The binder covers a patch of 7,8-dihydroneopterin aldolase from Bacteroidota where exposed aromatic side chains on strands lie beside polar loop and helix residues. It is a nanobody, numbered sequentially along the chain rather than by an antibody scheme. All structures and binding effects here come from prediction, not laboratory tests.

Target: MENRITINDIRSYAFHGCMAEEEKTGAFFRTDVEMETDFRQAAENDDISGTVNYAAVYGIVQAEMKIRSRLIENVAYRIFVSIKKTFPQIKHLRIRVAKLNPPMDGNVGSAAVEIND

Starting binder: DVQLVESGGGLVHPGGSLRLSCAASGRTFSIDAMGWFRQAPGKDREFVAAILWKSGTAYYADSVQGRFTISRDNDKNSVYLQMNSLKPEDTAVYYCAARLETSSGSGSSGWGYWGRGTQVTVSS

Predicted complex (target, then binder):
Amino acid sequence: MENRITINDIRSYAFHGCMAEEEKTGAFFRTDVEMETDFRQAAENDDISGTVNYAAVYGIVQAEMKIRSRLIENVAYRIFVSIKKTFPQIKHLRIRVAKLNPPMDGNVGSAAVEIND
Amino acid sequence: DVQLVESGGGLVHPGGSLRLSCAASGRTFSIDAMGWFRQAPGKDREFVAAILWKSGTAYYADSVQGRFTISRDNDKNSVYLQMNSLKPEDTAVYYCAARLETSSGSGSSGWGYWGRGTQVTVSS
Repeated sequence: MENRITINDIRSYAFHGCMAEEEKTGAFFRTDVEMETDFRQAAENDDISGTVNYAAVYGIVQAEMKIRSRLIENVAYRIFVSIKKTFPQIKHLRIRVAKLNPPMDGNVGSAAVEIND
Repeated sequence: DVQLVESGGGLVHPGGSLRLSCAASGRTFSIDAMGWFRQAPGKDREFVAAILWKSGTAYYADSVQGRFTISRDNDKNSVYLQMNSLKPEDTAVYYCAARLETSSGSGSSGWGYWGRGTQVTVSS
């Protein structure tokens, strides 16, 4: 049985990026988290101790988003490491961080990085 | 083009309140977000607050969290900044800014439209 917990569309305003405008004025970001973990007993017994607290995961994402990085790869990596350290029971973790409407030439809705294990 | 006109600035004592308004006109149908920025003398312009136009989701700089509230009125194409518990450090010219949706093929985006600013002075 493959068991997943997802937290989608976490919205943040942050200052990640190499460009001076990005550091000064900021941008909107979206983070998505997918975690594979065995919560079978928690589901059977209605026991919160047997699963991953998604409110805590949300808090980790927002805390890391407040720390400015030049690369969105770096903030995604920090989120990934922090979640894995806090919840070692996660078998597989997927983190996607997207900068919405990035300041670049062309018509781009978002630019994103994704980390999987 | 979008034009932005700020109002509501003024002189207030520490601990006081002011409400800023910004009316958008022109090609407003593609506005994705609106926000407030400020610039104190001799400093760089800094982010204060932003609101997503469709959802109403609001974002704040840490320095104003809990004291300022951004809101919008879609019918009037207006955004507001309620500023409470004002401090001398809040003294600045406050600028309204607008950001357009890029899904229409209009090129790269960011905060592309800015008002002329309104002065807020917090002094004892």

Each variant is built on the parent, meaning the best design so far.

## Variant 1: L52E/G105R

L52 in CDR2 rests against target F28, and G105 in CDR3 grazes target N107. In this variant, predicted binding is much stronger than in the starting design, so it becomes the parent.

E52 keeps the F28 contact and adds a salt bridge to target R11, while R105 only brushes the loop around target N101. The new charge pair is the likelier cause, though the substitutions are not tested separately.

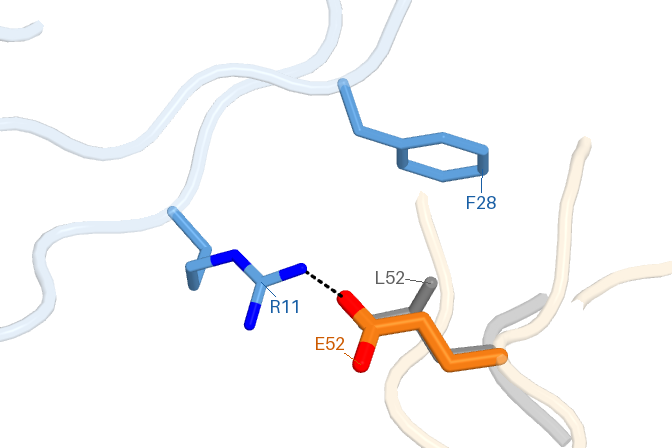
L52E beside target R11 and F28, with the old side chain gray, the new one orange and target residues blue. These views use one predicted model apiece and draw its polar contacts as dashes; the text counts only contacts that most of the models share.

## Variant 2: A33E/R105K

A33 in CDR1 touches target F28, and R105 skims the target's N101 loop. After A33E/R105K, the binder likely binds about as before, and the parent stays.

E33 still meets F28, while K105 has no lasting contact. The binder settles differently, and its F47 gains a backbone hydrogen bond to target K24, so gains and losses may cancel.

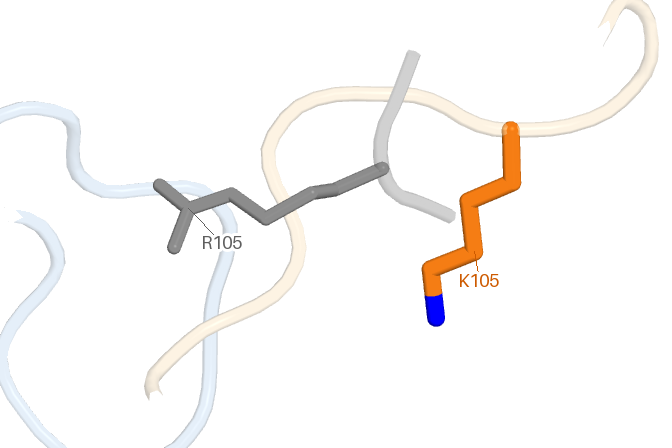
R105K, with the old binder overlaid on the new pose and no target residue close enough to draw.

## Variant 3: R105F/G110L

Both positions are in CDR3, with R105 near the target's N101 loop and G110 grazing target P103. Predicted affinity is compromised, and the pair is dropped.

F105 finds no steady partner, while L110 reaches target A27. These contacts do not explain the decline.

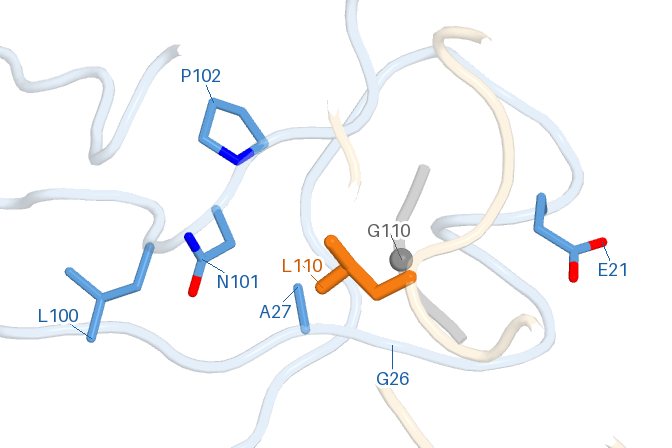
G110L among target E21, G26, A27 and L100 to P102.

## Variant 4: E52Q/W111V

E52 pairs with target R11 and touches F28, while W111 in CDR3 lies against target Y13 and F28 and hydrogen-bonds to Y13. Binding is expected to fall sharply relative to the parent.

The model cannot place this binder reliably. Glutamine lacks the charge, and valine has neither tryptophan's broad ring nor its hydrogen bond donor, so either loss could matter.

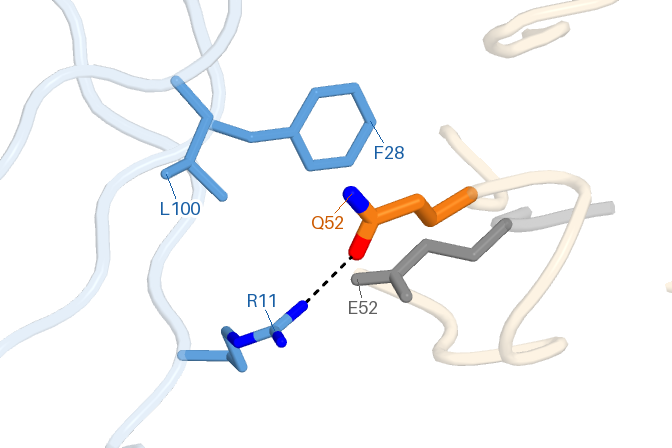
E52Q with target R11, F28 and L100.

## Variant 5: Y59I/S109G

Y59 in CDR2 spans target R11, S12, Y13 and F28, and S109 in CDR3 rests on target P103. With these substitutions, the binder is predicted to hold the target far more loosely.

I59 reaches the same residues, G109 makes only glancing contacts, and binder R99 loses its hydrogen bond to the backbone of target N101. A branched side chain may fit less well than a flat ring, or glycine may loosen the loop.

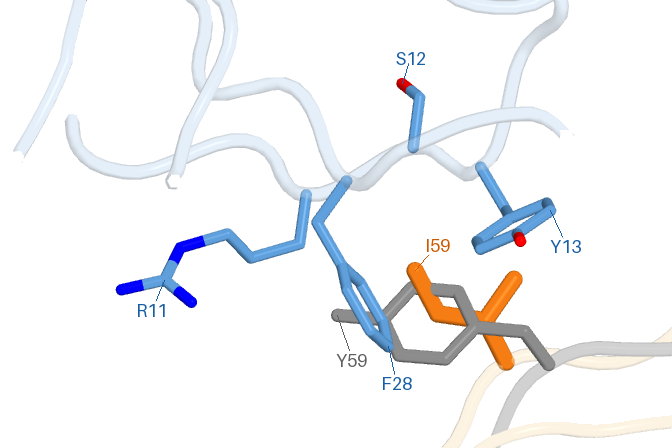
Y59I against target R11, S12, Y13 and F28.

## Variant 6: Y59R/S109A

The parent's Y59 again covers target R11 to Y13 and F28, with S109 against target P103. The modeled complex suggests that this pair greatly loosens binding.

No trustworthy arrangement emerges. Arginine would bring positive charge close to target R11, a plausible penalty, although S109A may contribute.

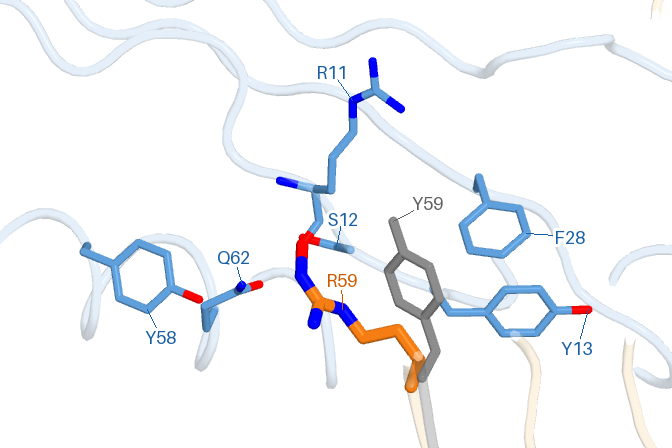
Y59R near target R11, S12, Y13, F28, Y58 and Q62.

## Variant 7: A33P/A50L

A33 and CDR2 residue A50 both sit against target F28. In this variant, predicted binding is much weaker than in the parent.

Both replacements touch F28, and L50 also reaches target Y13. However, the binder moves, breaking the E52 salt bridge and pulling Y59 off target R11 and S12. Extra bulk at 50 or proline's backbone constraint may force that move.

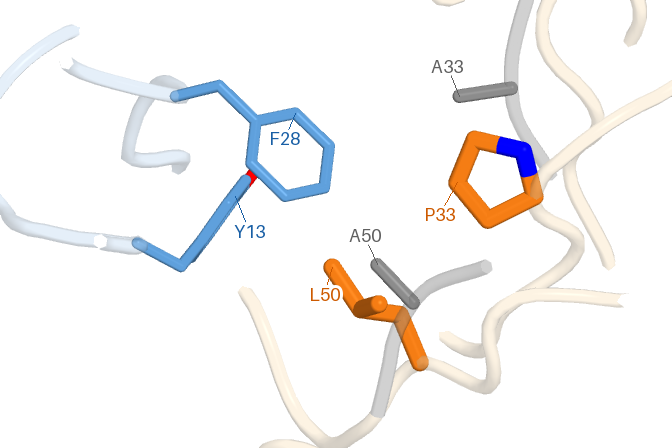
A50L and A33P beside target Y13 and F28.

## Variant 8: A33V/Y59W

A33 meets target F28, which Y59 also touches along with target R11 to Y13. After A33V/Y59W, the binder likely binds far more loosely.

Its placement is too uncertain to read contacts from. Enlarging two side chains around the same ring may crowd it.

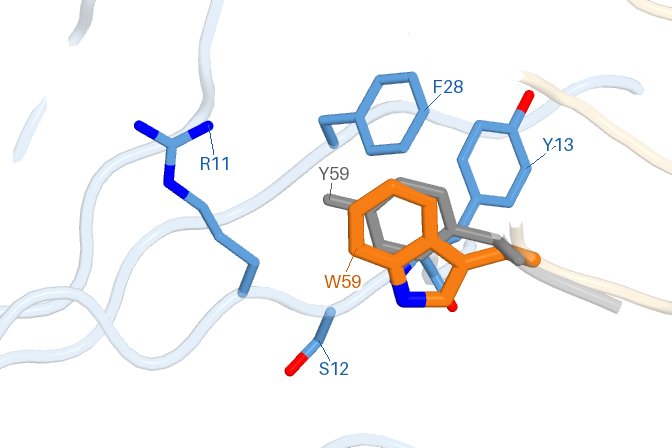
Y59W with target R11, S12, Y13 and F28.

## Variant 9: G107H/S109F

G107 in CDR3 has no steady partner, and S109 leans on target P103. Predicted affinity is essentially unaltered, so the parent stays.

H107 remains unengaged, and F109 only skims target E21 and P103. These positions seem to have room for rings but gain little from them.

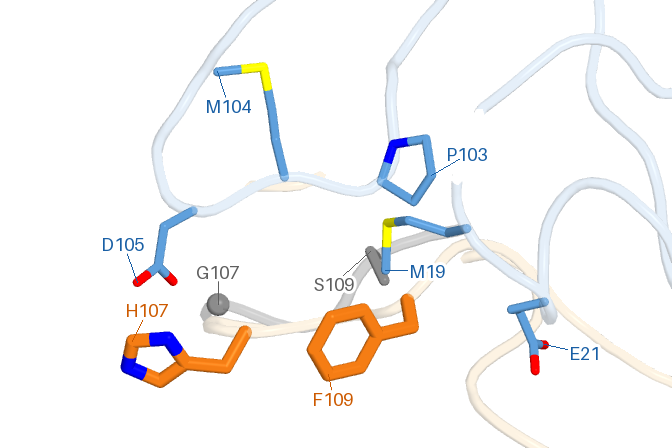
S109F and G107H near target M19, E21 and P103 to D105.

## Variant 10: D32E/G110I

D32 in CDR1 hydrogen-bonds to target N101, while G110 just reaches target P103. Binding is expected to increase, and this variant becomes the parent.

I110 nestles against target A27, F28 and P103. E32 merely grazes N101, and binder R99 loses its F28 contact and its hydrogen bond to the N101 backbone. Filling a nonpolar gap probably outweighs these losses. Leucine at 110 reached only A27 in variant 3, so shape may matter, though the accompanying substitutions differ.

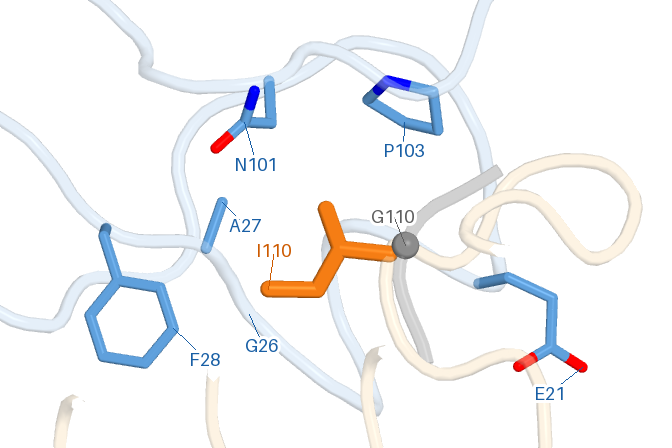
G110I among target E21, G26, A27, F28, N101 and P103.

## Variant 11: A50L/E52G

A50 touches target Y13 and F28, and E52 bridges to target R11 while contacting F28. This binder is predicted to bind much more loosely than the parent.

The model finds no dependable fit. Glycine cannot form the salt bridge, and leucine may crowd position 50, as suspected in variant 7.

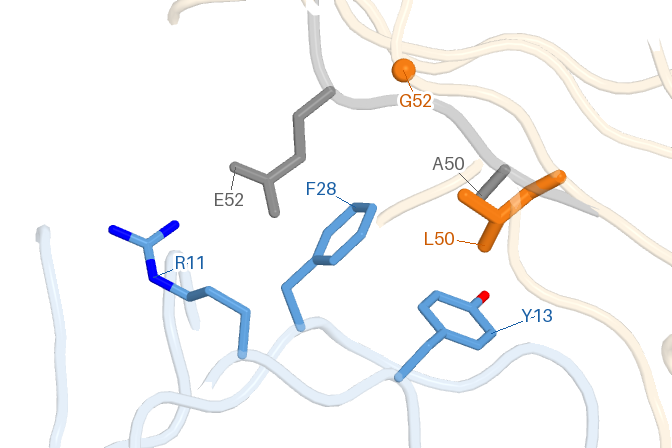
A50L and E52G with target R11, Y13 and F28.

## Variant 12: R99L/S108G

In CDR3, R99 lies against target N101, and S108 against target M19 and E21. The modeled complex suggests that this pair tightens binding, and it is carried forward.

L99 touches both N101 and F28, adding nonpolar surface around the target's ring. G108 forms a backbone-to-backbone hydrogen bond with target E22, perhaps allowed by glycine's flexibility. Either could account for the gain.

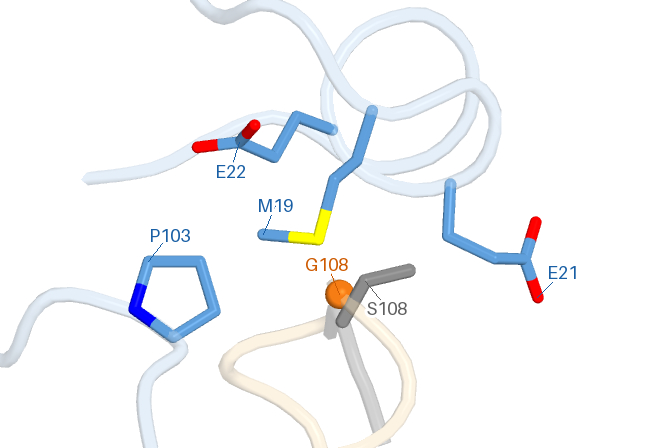
S108G beside target M19, E21, E22 and P103.

## Variant 13: E52Q/L99Y

E52 pairs with target R11, L99 touches target N101, and both contact target F28. In this variant, predicted binding is weaker than in the parent.

Q52 keeps F28 but holds R11 through a hydrogen bond instead of a salt bridge. Y99 hydrogen-bonds to N101 and leaves F28, while binder R105 and I110 lose target N101 and A27, respectively. Both lost charge and poorer packing may contribute.

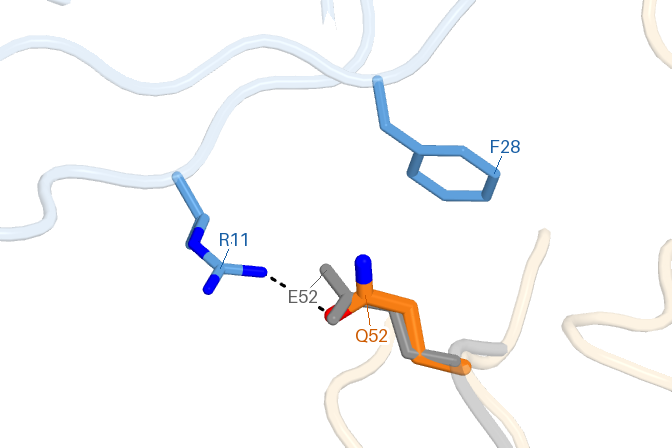
E52Q next to target R11 and F28.

## Variant 14: E32L/S106Y

E32 brushes target N101, and S106 in CDR3 brushes target D105. After E32L/S106Y, the binder likely binds much as before, leaving the parent in place.

Both new side chains keep the same marginal contacts, suggesting that these positions lie at the rim.

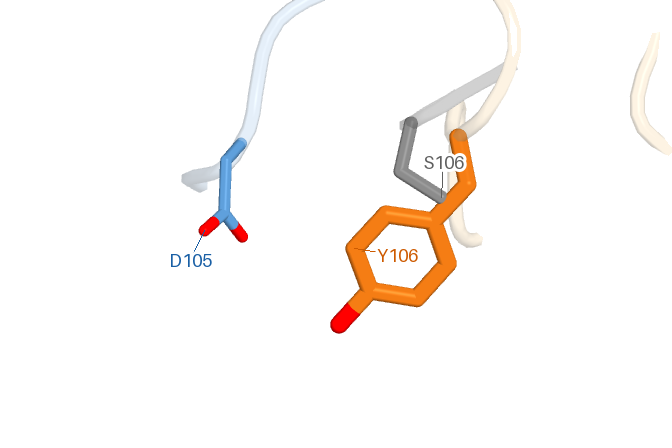
S106Y near target D105.

## Variant 15: A50R/R105L

A50 sits against target Y13 and F28, while R105 now rests on target N101 and P103. Predicted affinity is severely compromised.

No reliable complex is obtained. A long, charged side chain probably fits badly in alanine's space beside the aromatic rings, though R105L may also cost something.

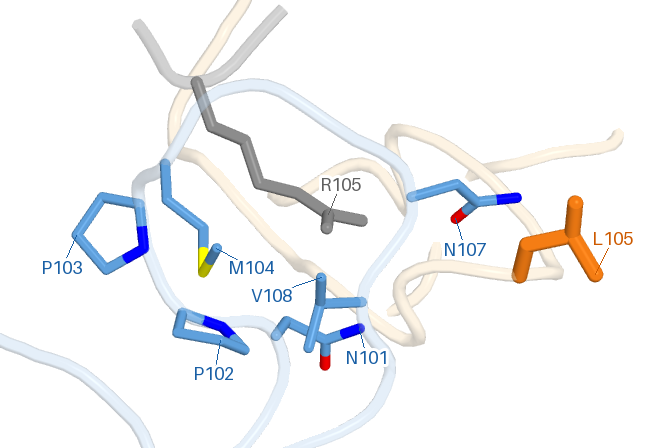
R105L overlaid on the earlier design's pose, near target N101 to M104, N107 and V108.

## Variant 16: K54D/I110R

K54 in CDR2 has no steady contact, whereas I110 fits against target A27, F28 and P103. Binding is expected to decrease relative to the parent.

D54 stays unengaged. R110 turns to target N101 and hydrogen-bonds to the backbone of target G106, while binder G108 and S109 lose hydrogen bonds to target E22 and T25. Vacating the nonpolar gap is the likely cost.

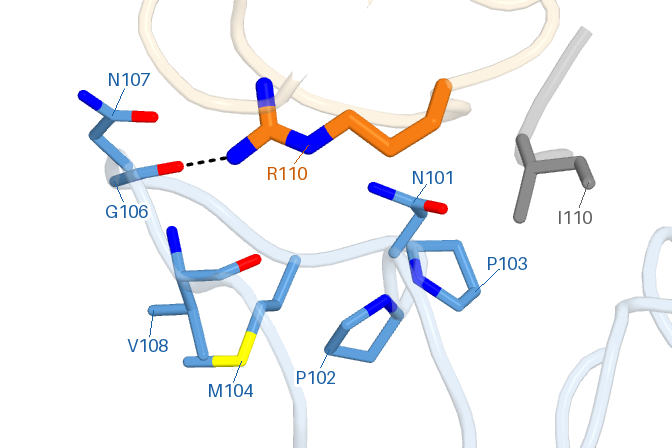
I110R near target N101 to M104 and G106 to V108.

## What this target wants

The best design is variant 12, carrying D32E/L52E/R99L/G105R/S108G/G110I. Its modeled interface is confident, and its predicted binding is far better than at the start.

Final binder: DVQLVESGGGLVHPGGSLRLSCAASGRTFSIEAMGWFRQAPGKDREFVAAIEWKSGTAYYADSVQGRFTISRDNDKNSVYLQMNSLKPEDTAVYYCAALLETSSRSGGSIWGYWGRGTQVTVSS

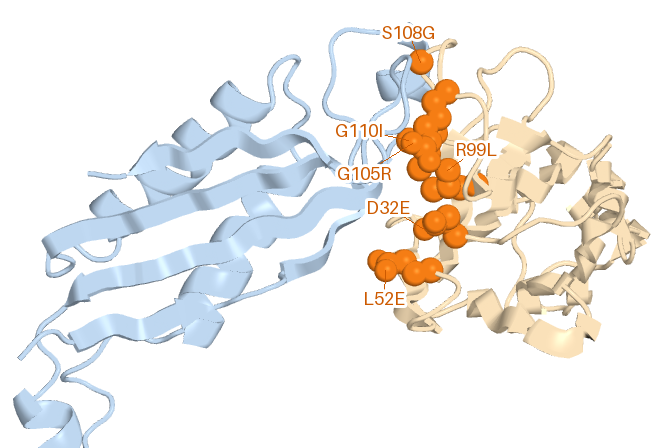
The final complex, with the target pale blue, the binder pale orange and side chains that differ from the start as orange spheres.

The predictions favor surrounding target Y13 and F28 with well-fitted side chains: tyrosine at binder 59, tryptophan at 111, a small alanine at 50, and aliphatic leucine and isoleucine at 99 and 110. They also favor glutamate at 52, opposite target R11, and glycine at 108, whose backbone bonds to target E22. Framework residues complete the modeled interface, with F47 on target Y13 and F15, F37 and W114 on target T25, and D62 paired with target K66.

The changes to avoid appear to be enlarging 50, replacing Y59 or W111, removing the charge at 52 and putting arginine at 110. Binder positions 32, 106 and 107 look more tolerant. Because every variant pairs two substitutions, these preferences remain inferences.